Side-chain swaps in a nanobody against an Actinomycetospora ester cyclase

The binder covered two patches on its target, an ester cyclase from Actinomycetospora. One was a helix and a neighbouring strand, where acidic side chains lay among alanines and a tyrosine. The other was a loop that offered proline, valine, an aspartate and exposed glycine backbone. All structures and outcomes here were computed predictions, and none was checked by experiment.

Target sequence: MTEDIEEKARASVEAFNRGDWDAVRATLAPGYIYEETGTNERYEGPDAVIAALQDWKTAFPDATGEIVRIATCGETSILEIVWHGTHFGPIDTGAGVLPPSGRAGSFWAVMWQEWDDGLLVHERHHIDLLTMLANIGAVPAPA

Starting nanobody sequence: DVQLQASGGGSVQAGGSLRLSCVASQNPSDFSSVGWYRQVPGSQRERVALIKHGTPVSAGSVEGRFTISRDNAKNSIYLQMNNLKPEDSAVYYCRAIDSTLYWGQGTQVTVSS

The predicted pose of the binder on its target:
């Protein structure tokens, strides 16, 4: 079971990349919790989490995660990922919206994942939100 | 040009129920997200419940007590609020989003203990 956590983590990212929501759902425990830093978003349950991931695909229809490194320890996996995408759709910021900019870019992220019996039970997704916003022109690029 | 008209607020004792309604000027399914936010004085607006890509999503503080729904034939979005608590007192806003963010006028909900 623990030996295939890396394979499951890779398969989950690949499923997201191709927009295969049935495959994504198959990896998620019924009580799955997904958190994003930077955006301060938290979602509970597979349905709510998939809707949140679909928001990212709305903003960046070509969103693709490139896994740079995976580490595992027990039932924990840690992924270093570069997200690639083109900002072709709106981004819902809660109190506002960022209209599509048409700009392409990449940003780094780290996913801390906890597994139980082969199902993902928790993920904290640490995203470089400043780089993402700078890529699309929502904030000034760092000097 | 999108308009949202919210109604159904009022005063109720704790444990009571209210149903909020929002009539949109177009089919709610045209938006990636429709739903409700709320605000108490001195705080930021907070998400209450949305239909996001066809899926209802509720804030943890209202989970199990509030149900969001829509009726596309009537261009309407509803929030059924059950087992209301004093901390649910706020101005409730209907919200829709596509490439533009649209807000309805707020409707006051007051829950007395």
């Amino acid at each position: 079971m623990t030996e295939d956590i890396e394979e499951k983590a890779r398969a989950s990212v690949e499923a997201f990349n191709r927009g295969d929501w049935d495959a994504v759902r198959a990896t998620l425990a019924p009580g799955y919790i997904y958190e994003e830093t930077g955006t301060n978003e938290r979602y509970e349950g597979p349905d709510a989490v998939i809707a949140a991931l679909q928001d990212w695909k709305t903003a960046f229809p070509d969103a693709t995660g490139e896994i740079v490194r995976i580490a595992t320890c027990g039932e924990t996996s840690i992924l270093e990922i570069v997200w690639h995408g083109t900002h072709f759709g709106p981004i819902d910021t809660g109190a506002g919206v960022l209209p599509p900019s048409g700009r392409a870019g990449s940003f780094w992220a780290v996913m801390w994942q906890e597994w139980d019996d082969g199902l993902l039970v928790h993920e904290r997704h640490h995203i470089d939100l400043l780089t993402m916003l700078a890529n699309i022109g929502a904030v000034p690029a760092p000097a | 040009d999108v308009q949202l008209q919210a109604s159904g607020g009022g005063s109720v004792q704790a444990g009571g129920s209210l149903r909020l309604s929002c009539v949109a000027s177009q089919n709610p399914s045209d938006f990636s997200s429709v739903g409700w936010y709320r605000q108490v004085p001195g705080s930021q607006r907070e998400r209450v419940a949305l239909i996001k890509h066809g899926t209802p999503v509720s804030a943890g503080s209202v989970e199990g007590r509030f149900t969001i729904s829509r009726d596309n034939a009537k261009n309407s979005i509803y929030l059924q609020m059950n087992n209301l608590k004093p901390e649910d007192s706020a101005v409730y806003y209907c919200r829709a989003i596509d490439s533009t963010l649209y807000w309805g006028q707020g409707t006051q909900v007051t829950v007395s203990s």

Residues were numbered sequentially along each chain, not by an antibody scheme. At the start, the binder's CDR2 residues K52, H53, T55 and V57 faced the helix and strand, while R95, I97 and L101 in CDR3 met the loop. From the framework, R47 formed a salt bridge with target E41, and Y37 rested against target G94.

In round 1, H53R, T55V and I97F were together expected to improve binding greatly. Histidine 53 had hydrogen bonded to target D55, whereas arginine formed a salt bridge with it, hydrogen bonded to target T58 and reached A51. Valine 55 kept target D47 and traded A51 for A48. Phenylalanine 97 added target P90 to the D92 and V97 that isoleucine had touched. A positive charge beside an acid and a ring against proline both seemed suitable, though their shares could not be separated. All three swaps were carried forward.

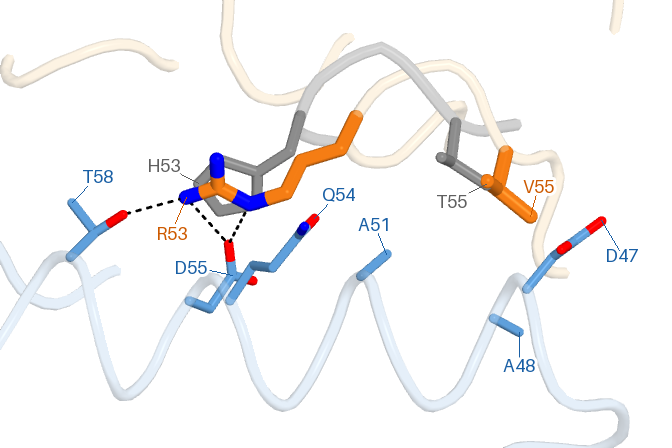
H53R and T55V near target D47, A48, A51, Q54, D55 and T58, with old side chains gray, new ones orange and target residues blue. Throughout, dashed lines are the polar contacts of just the one model drawn; only those that persist from model to model count as bonds in the text.

Once F97L and L101V were introduced in round 2, the nanobody became a much weaker binder in the prediction. Leucine 97 still met target D92 and V97 but lost P90, while valine 101 kept the contact with target G96. The missing ring against proline was the likelier cause, and neither swap was kept.

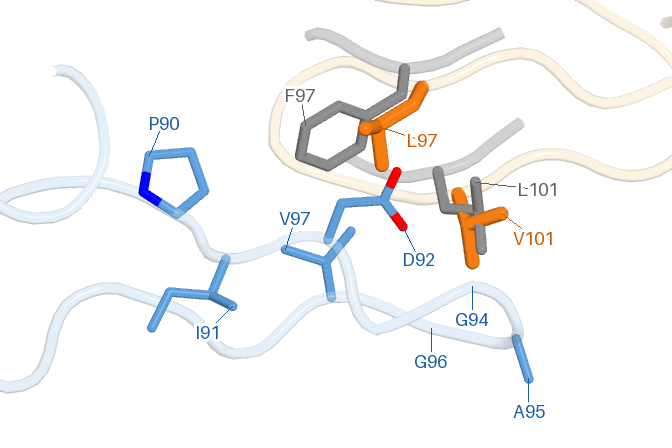
F97L and L101V beside the target loop, including P90, D92, G96 and V97.

Swapping in K52Y, D98V and L101Y in round 3 left predicted binding far weaker. The variant could not be placed reliably, so its contacts were unknown. Lysine 52 had lain against target Y43 and A51 and paired with D55, a salt bridge that tyrosine cannot form. That loss may have mattered, as may either CDR3 swap. All three were dropped.

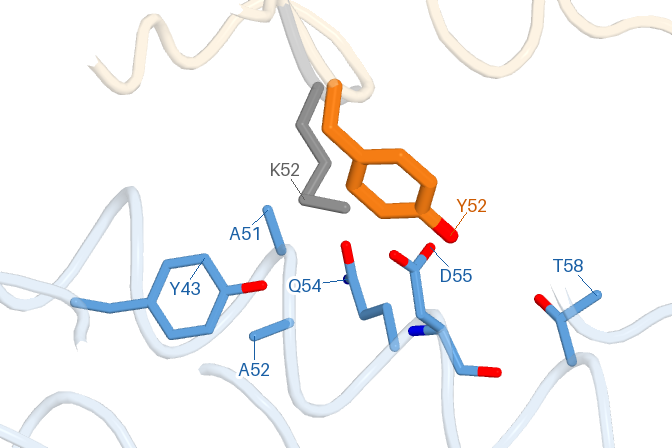
K52Y, laid onto the earlier design's pose, with target Y43, A51, A52 and D55.

In round 4 the binder took on R53I and V57I, and the result was a large computed loss of binding. No dependable binding mode emerged. Isoleucine 53 could supply neither arginine's salt bridge to target D55 nor its hydrogen bond to T58, which made it more suspect than the modest enlargement at position 57 beside target Y43. The round 1 design stood.

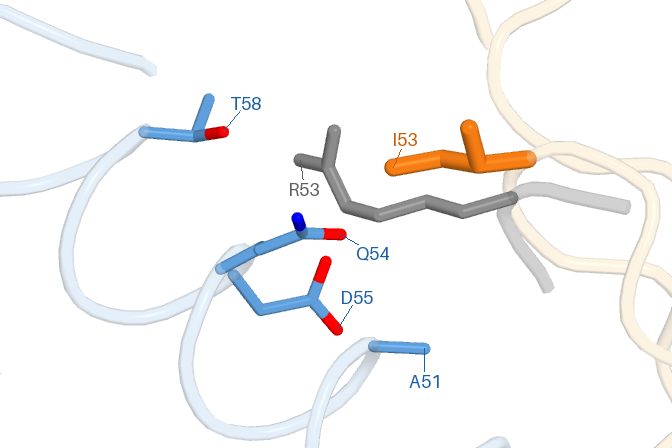
R53I with target A51, Q54, D55 and T58.

V57I and S99H, in round 5, were expected to leave binding about as it was. Isoleucine 57 kept target Y43 and added A48. Histidine 99 settled against target P90, which serine had only grazed. The extra contact brought no evident benefit in this pairing, so the best design so far was unchanged.

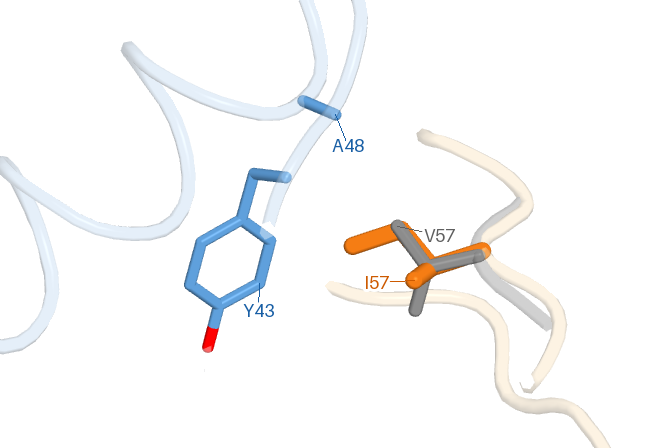
V57I with target Y43 and A48.

With K52R and R95K introduced in round 6, the nanobody became a weaker predicted binder. Arginine 52 kept the salt bridge to target D55, added a hydrogen bond to Y43 and reached A52. Lysine 95 preserved the bonds to target D92 and the G94 backbone but no longer lay against that glycine. The contacts did not clearly explain the decline, and both swaps were discarded.

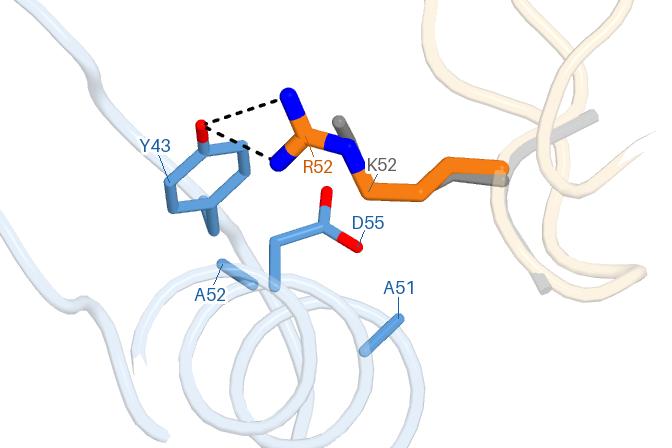
K52R with target Y43, A51, A52 and D55.

Round 7 swapped in K52R and F97S, which left modelled binding much weaker. Arginine 52 again bonded to target Y43 and D55. Serine 97 hydrogen bonded to target D92 but gave up the ring's packing across P90, D92 and V97. A small polar group was probably poor compensation for that buried surface. Neither swap was retained.

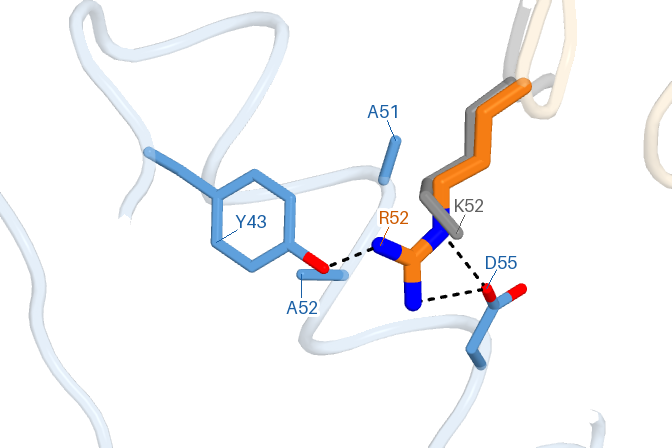
K52R beside target Y43 and the helix residues A51, A52 and D55.

When the binder took on K52R and D98G in round 8, the result was a predicted loss of binding. Aspartate 98 had made no steady contact, and glycine only brushed target P90. Arginine 52 gained its hydrogen bond to target Y43, and binder F97 also reached target I91, so the contacts offered no explanation. Glycine may have loosened CDR3, or arginine may have fitted less well than lysine. The pair was set aside.

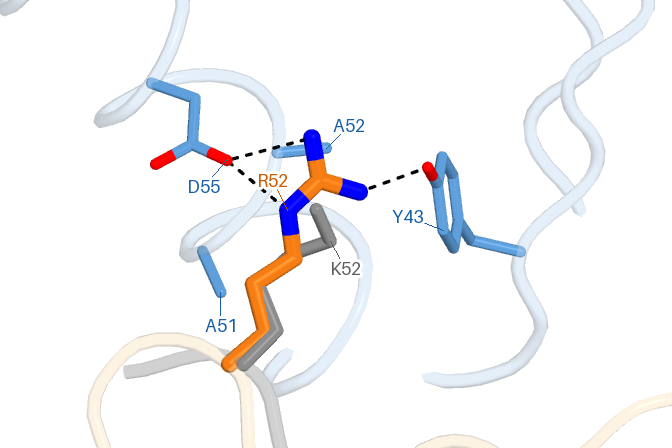
K52R shown against target Y43, A51, A52 and D55.

In round 9, V57A and D98E were expected to weaken binding sharply. Alanine 57 lost valine's contact with target Y43, and binder K52 also came off that tyrosine. Glutamate 98, like aspartate, had no steady partner on the target. This suggested that covering the tyrosine mattered, although an effect on the shape of CDR3 remained possible. Both swaps were dropped.

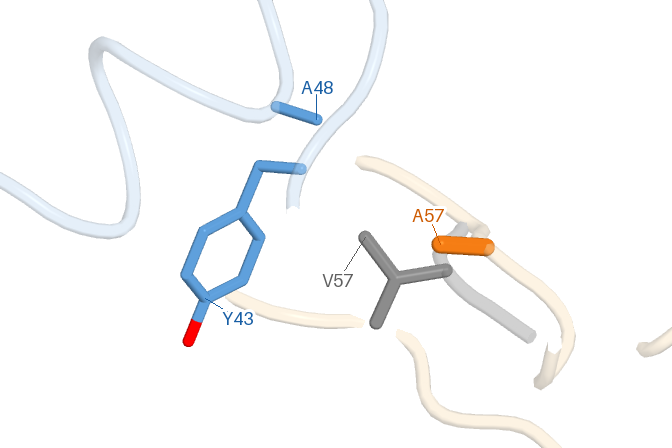
V57A with target Y43 and A48.

Once round 10 introduced F97N, D98N and L101P, the nanobody became a far weaker binder by computation. Its position on the target was uncertain. Asparagine 97 removed the ring that had covered target P90, D92 and V97, and proline may have distorted the backbone where leucine 101 had met target G96. No single swap could be blamed, and none was kept.

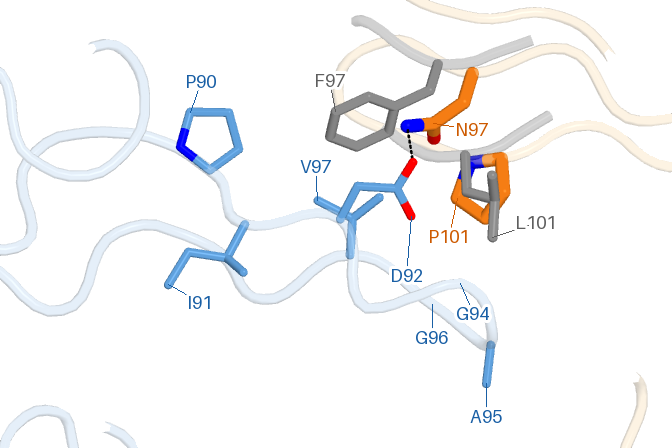
F97N and L101P with target loop residues including P90, D92, G96 and V97.

Swapping in S32M and V57I in round 11 left the nanobody a stronger predicted binder of the target. Serine 32 in CDR1 had lacked a steady contact, whereas the longer methionine reached target T58. Isoleucine 57 spanned target Y43 and A48, and binder R53 gained a hydrogen bond to the backbone of target Q54. Since V57I had made little difference alongside S99H, methionine seemed the likelier contributor, but it was never tried alone. This became the best design so far, with both swaps carried forward.

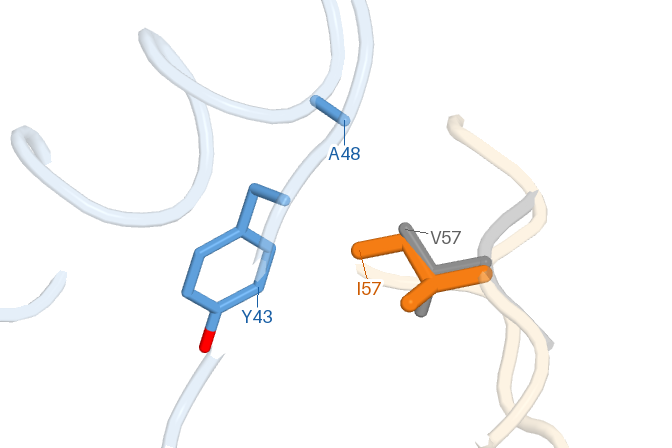
V57I beside target Y43 on the strand and A48 on the helix.

In round 12 the binder took on I57V and R95G, and computed binding fell. Valine 57 lost target A48. Glycine 95 gave up arginine's salt bridge to target D92 and its hydrogen bond to the G94 backbone. Binder Y37 picked up a hydrogen bond to target D92, apparently without making good these losses. The round 11 design stood.

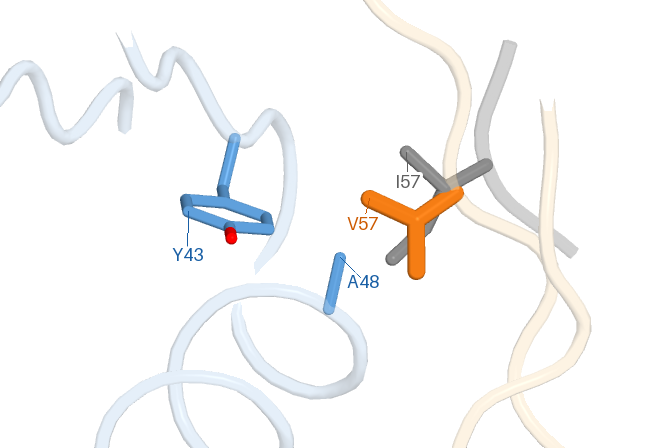
I57V with target Y43 and A48.

R53I and F97H, in round 13, were expected to weaken binding greatly. The modelled complex was too uncertain to give contacts. Isoleucine 53 removed the charged group that had bonded to target Q54, D55 and T58, while histidine 97 offered the target loop a smaller, more polar ring. Both patches may have suffered at once, and the swaps were discarded.

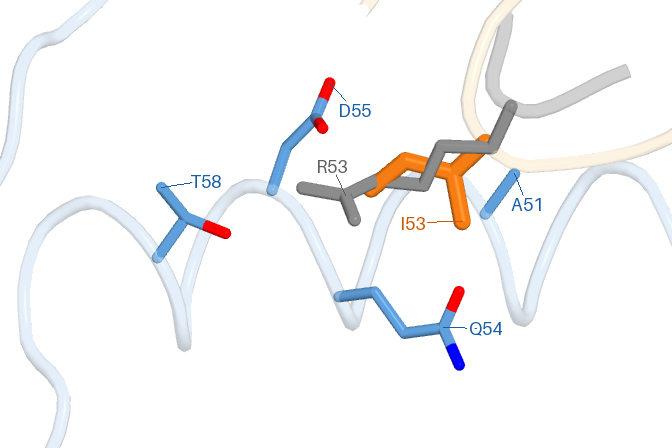
R53I, laid onto the earlier design's pose, with target A51, Q54, D55 and T58.

After K52R, D98G and S99T were introduced in round 14, the nanobody became a weaker binder in the model. Arginine 52 bonded to target Y43 and D55 as before. Threonine 99 only skimmed target P90, against which serine now sat in the best design so far, and binder R95 lost its packing against target G94. A looser fit on the loop may have contributed. None of the three was kept.

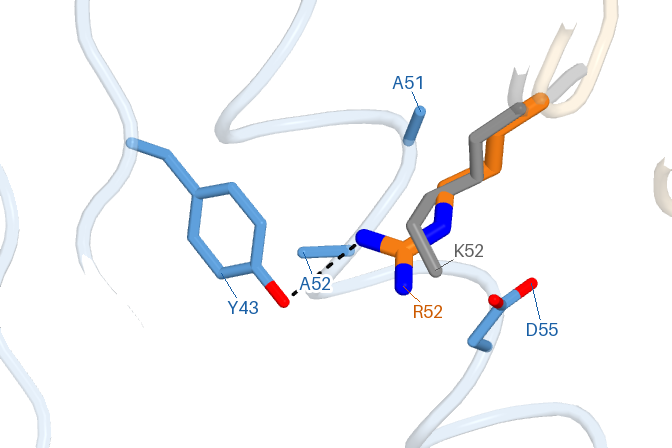
K52R among target residues Y43, A51, A52 and D55.

Swapping in I57M and F97K in round 15 left expected binding much weaker. No reliable placement was found. Lysine 97 put a flexible, charged chain where a ring had covered target P90 and V97, and any attraction to nearby target D92 was apparently insufficient. Methionine 57 may also have fitted target Y43 and A48 less snugly than isoleucine. Both were dropped.

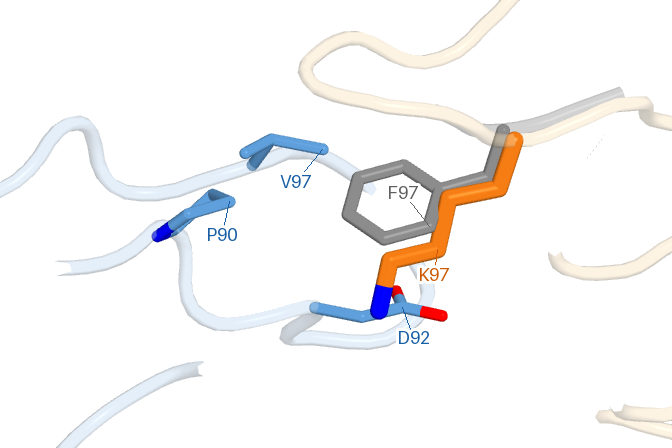
F97K with target P90, D92 and V97.

When the binder took on R95N, S99Y and L101K in round 16, the result was essentially no change in predicted binding. Asparagine 95 lost the salt bridge to target D92 and the hydrogen bond to the G94 backbone, but lysine 101 made both while keeping leucine's contacts with target G96 and V97. Tyrosine 99 lay against target P90 and added P100. The positive charge appeared to work from another position, perhaps helped by the tyrosine. The best design so far stayed as it was.

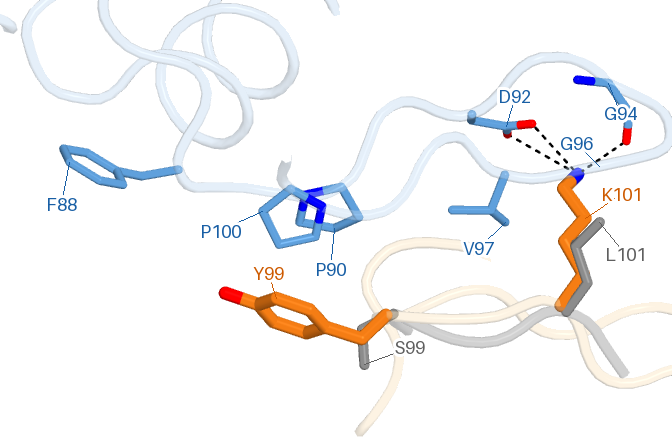
L101K and S99Y with target P90, D92, G94, G96, V97 and P100.

In round 17, K52R and S99E were expected to weaken binding. Glutamate 99 kept serine's contact with target P90, and arginine 52 again touched more of the helix than lysine had, so the contacts did not account for the loss. Added negative charge may have been unwelcome on an acidic surface, but K52R had also accompanied a decline in every combination tried. Neither swap was kept.

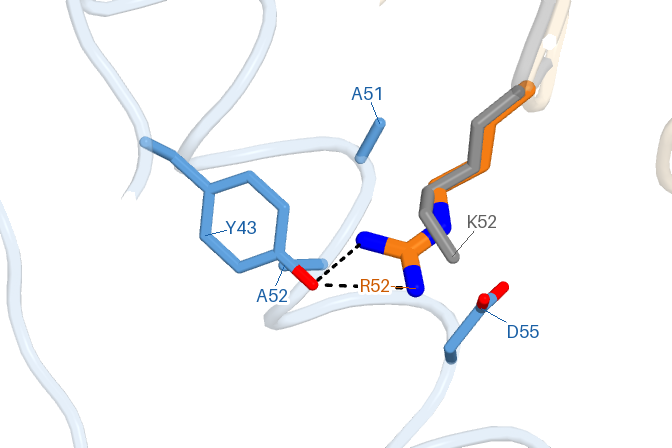
K52R next to target Y43, A51, A52 and D55.

The best design overall came from round 11 and carried S32M, H53R, T55V, V57I and I97F. It was predicted to bind far better than the starting nanobody, and its interface was modelled with confidence.

Final sequence: DVQLQASGGGSVQAGGSLRLSCVASQNPSDFMSVGWYRQVPGSQRERVALIKRGVPISAGSVEGRFTISRDNAKNSIYLQMNNLKPEDSAVYYCRAFDSTLYWGQGTQVTVSS

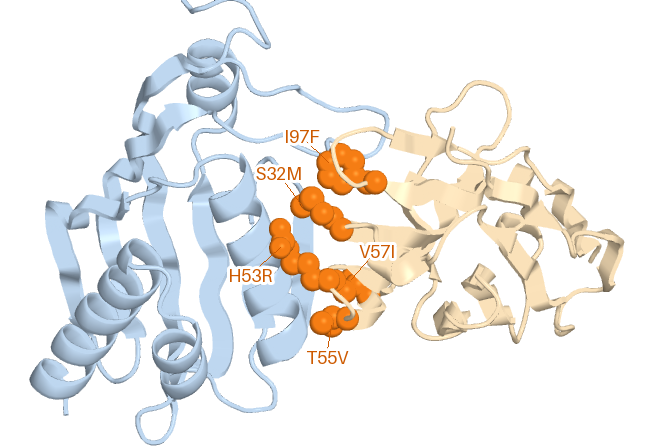
The whole final complex, with the target pale blue, the binder pale orange and side chains that differ from the start as orange spheres.

On the helix and strand, the predictions favored positive charges flanked by nonpolar side chains. Binder K52 and R53 paired with target D55, and framework R47, never varied, paired with target E41. Valine or isoleucine at binder position 57 covered target Y43, binder V55 lay against target D47 and A48, and binder M32 reached target T58. On the loop, they favored phenylalanine at binder position 97 across target P90, D92 and V97, together with a positive group for target D92 and the G94 backbone. That group came from binder R95 or, in one combination, K101. Binder position 99 accepted serine, histidine or tyrosine beside target P90.

The predictions disfavored designs with arginine or tyrosine at binder position 52, isoleucine at 53, alanine or methionine at 57, a nonaromatic or polar residue at 97, a replacement for D98, or no positive partner for target D92. Because swaps always came in groups, each preference remained an inference. Extra contacts alone were an unreliable guide, and the favored designs paired the target's acids while keeping its tyrosine and loop proline covered.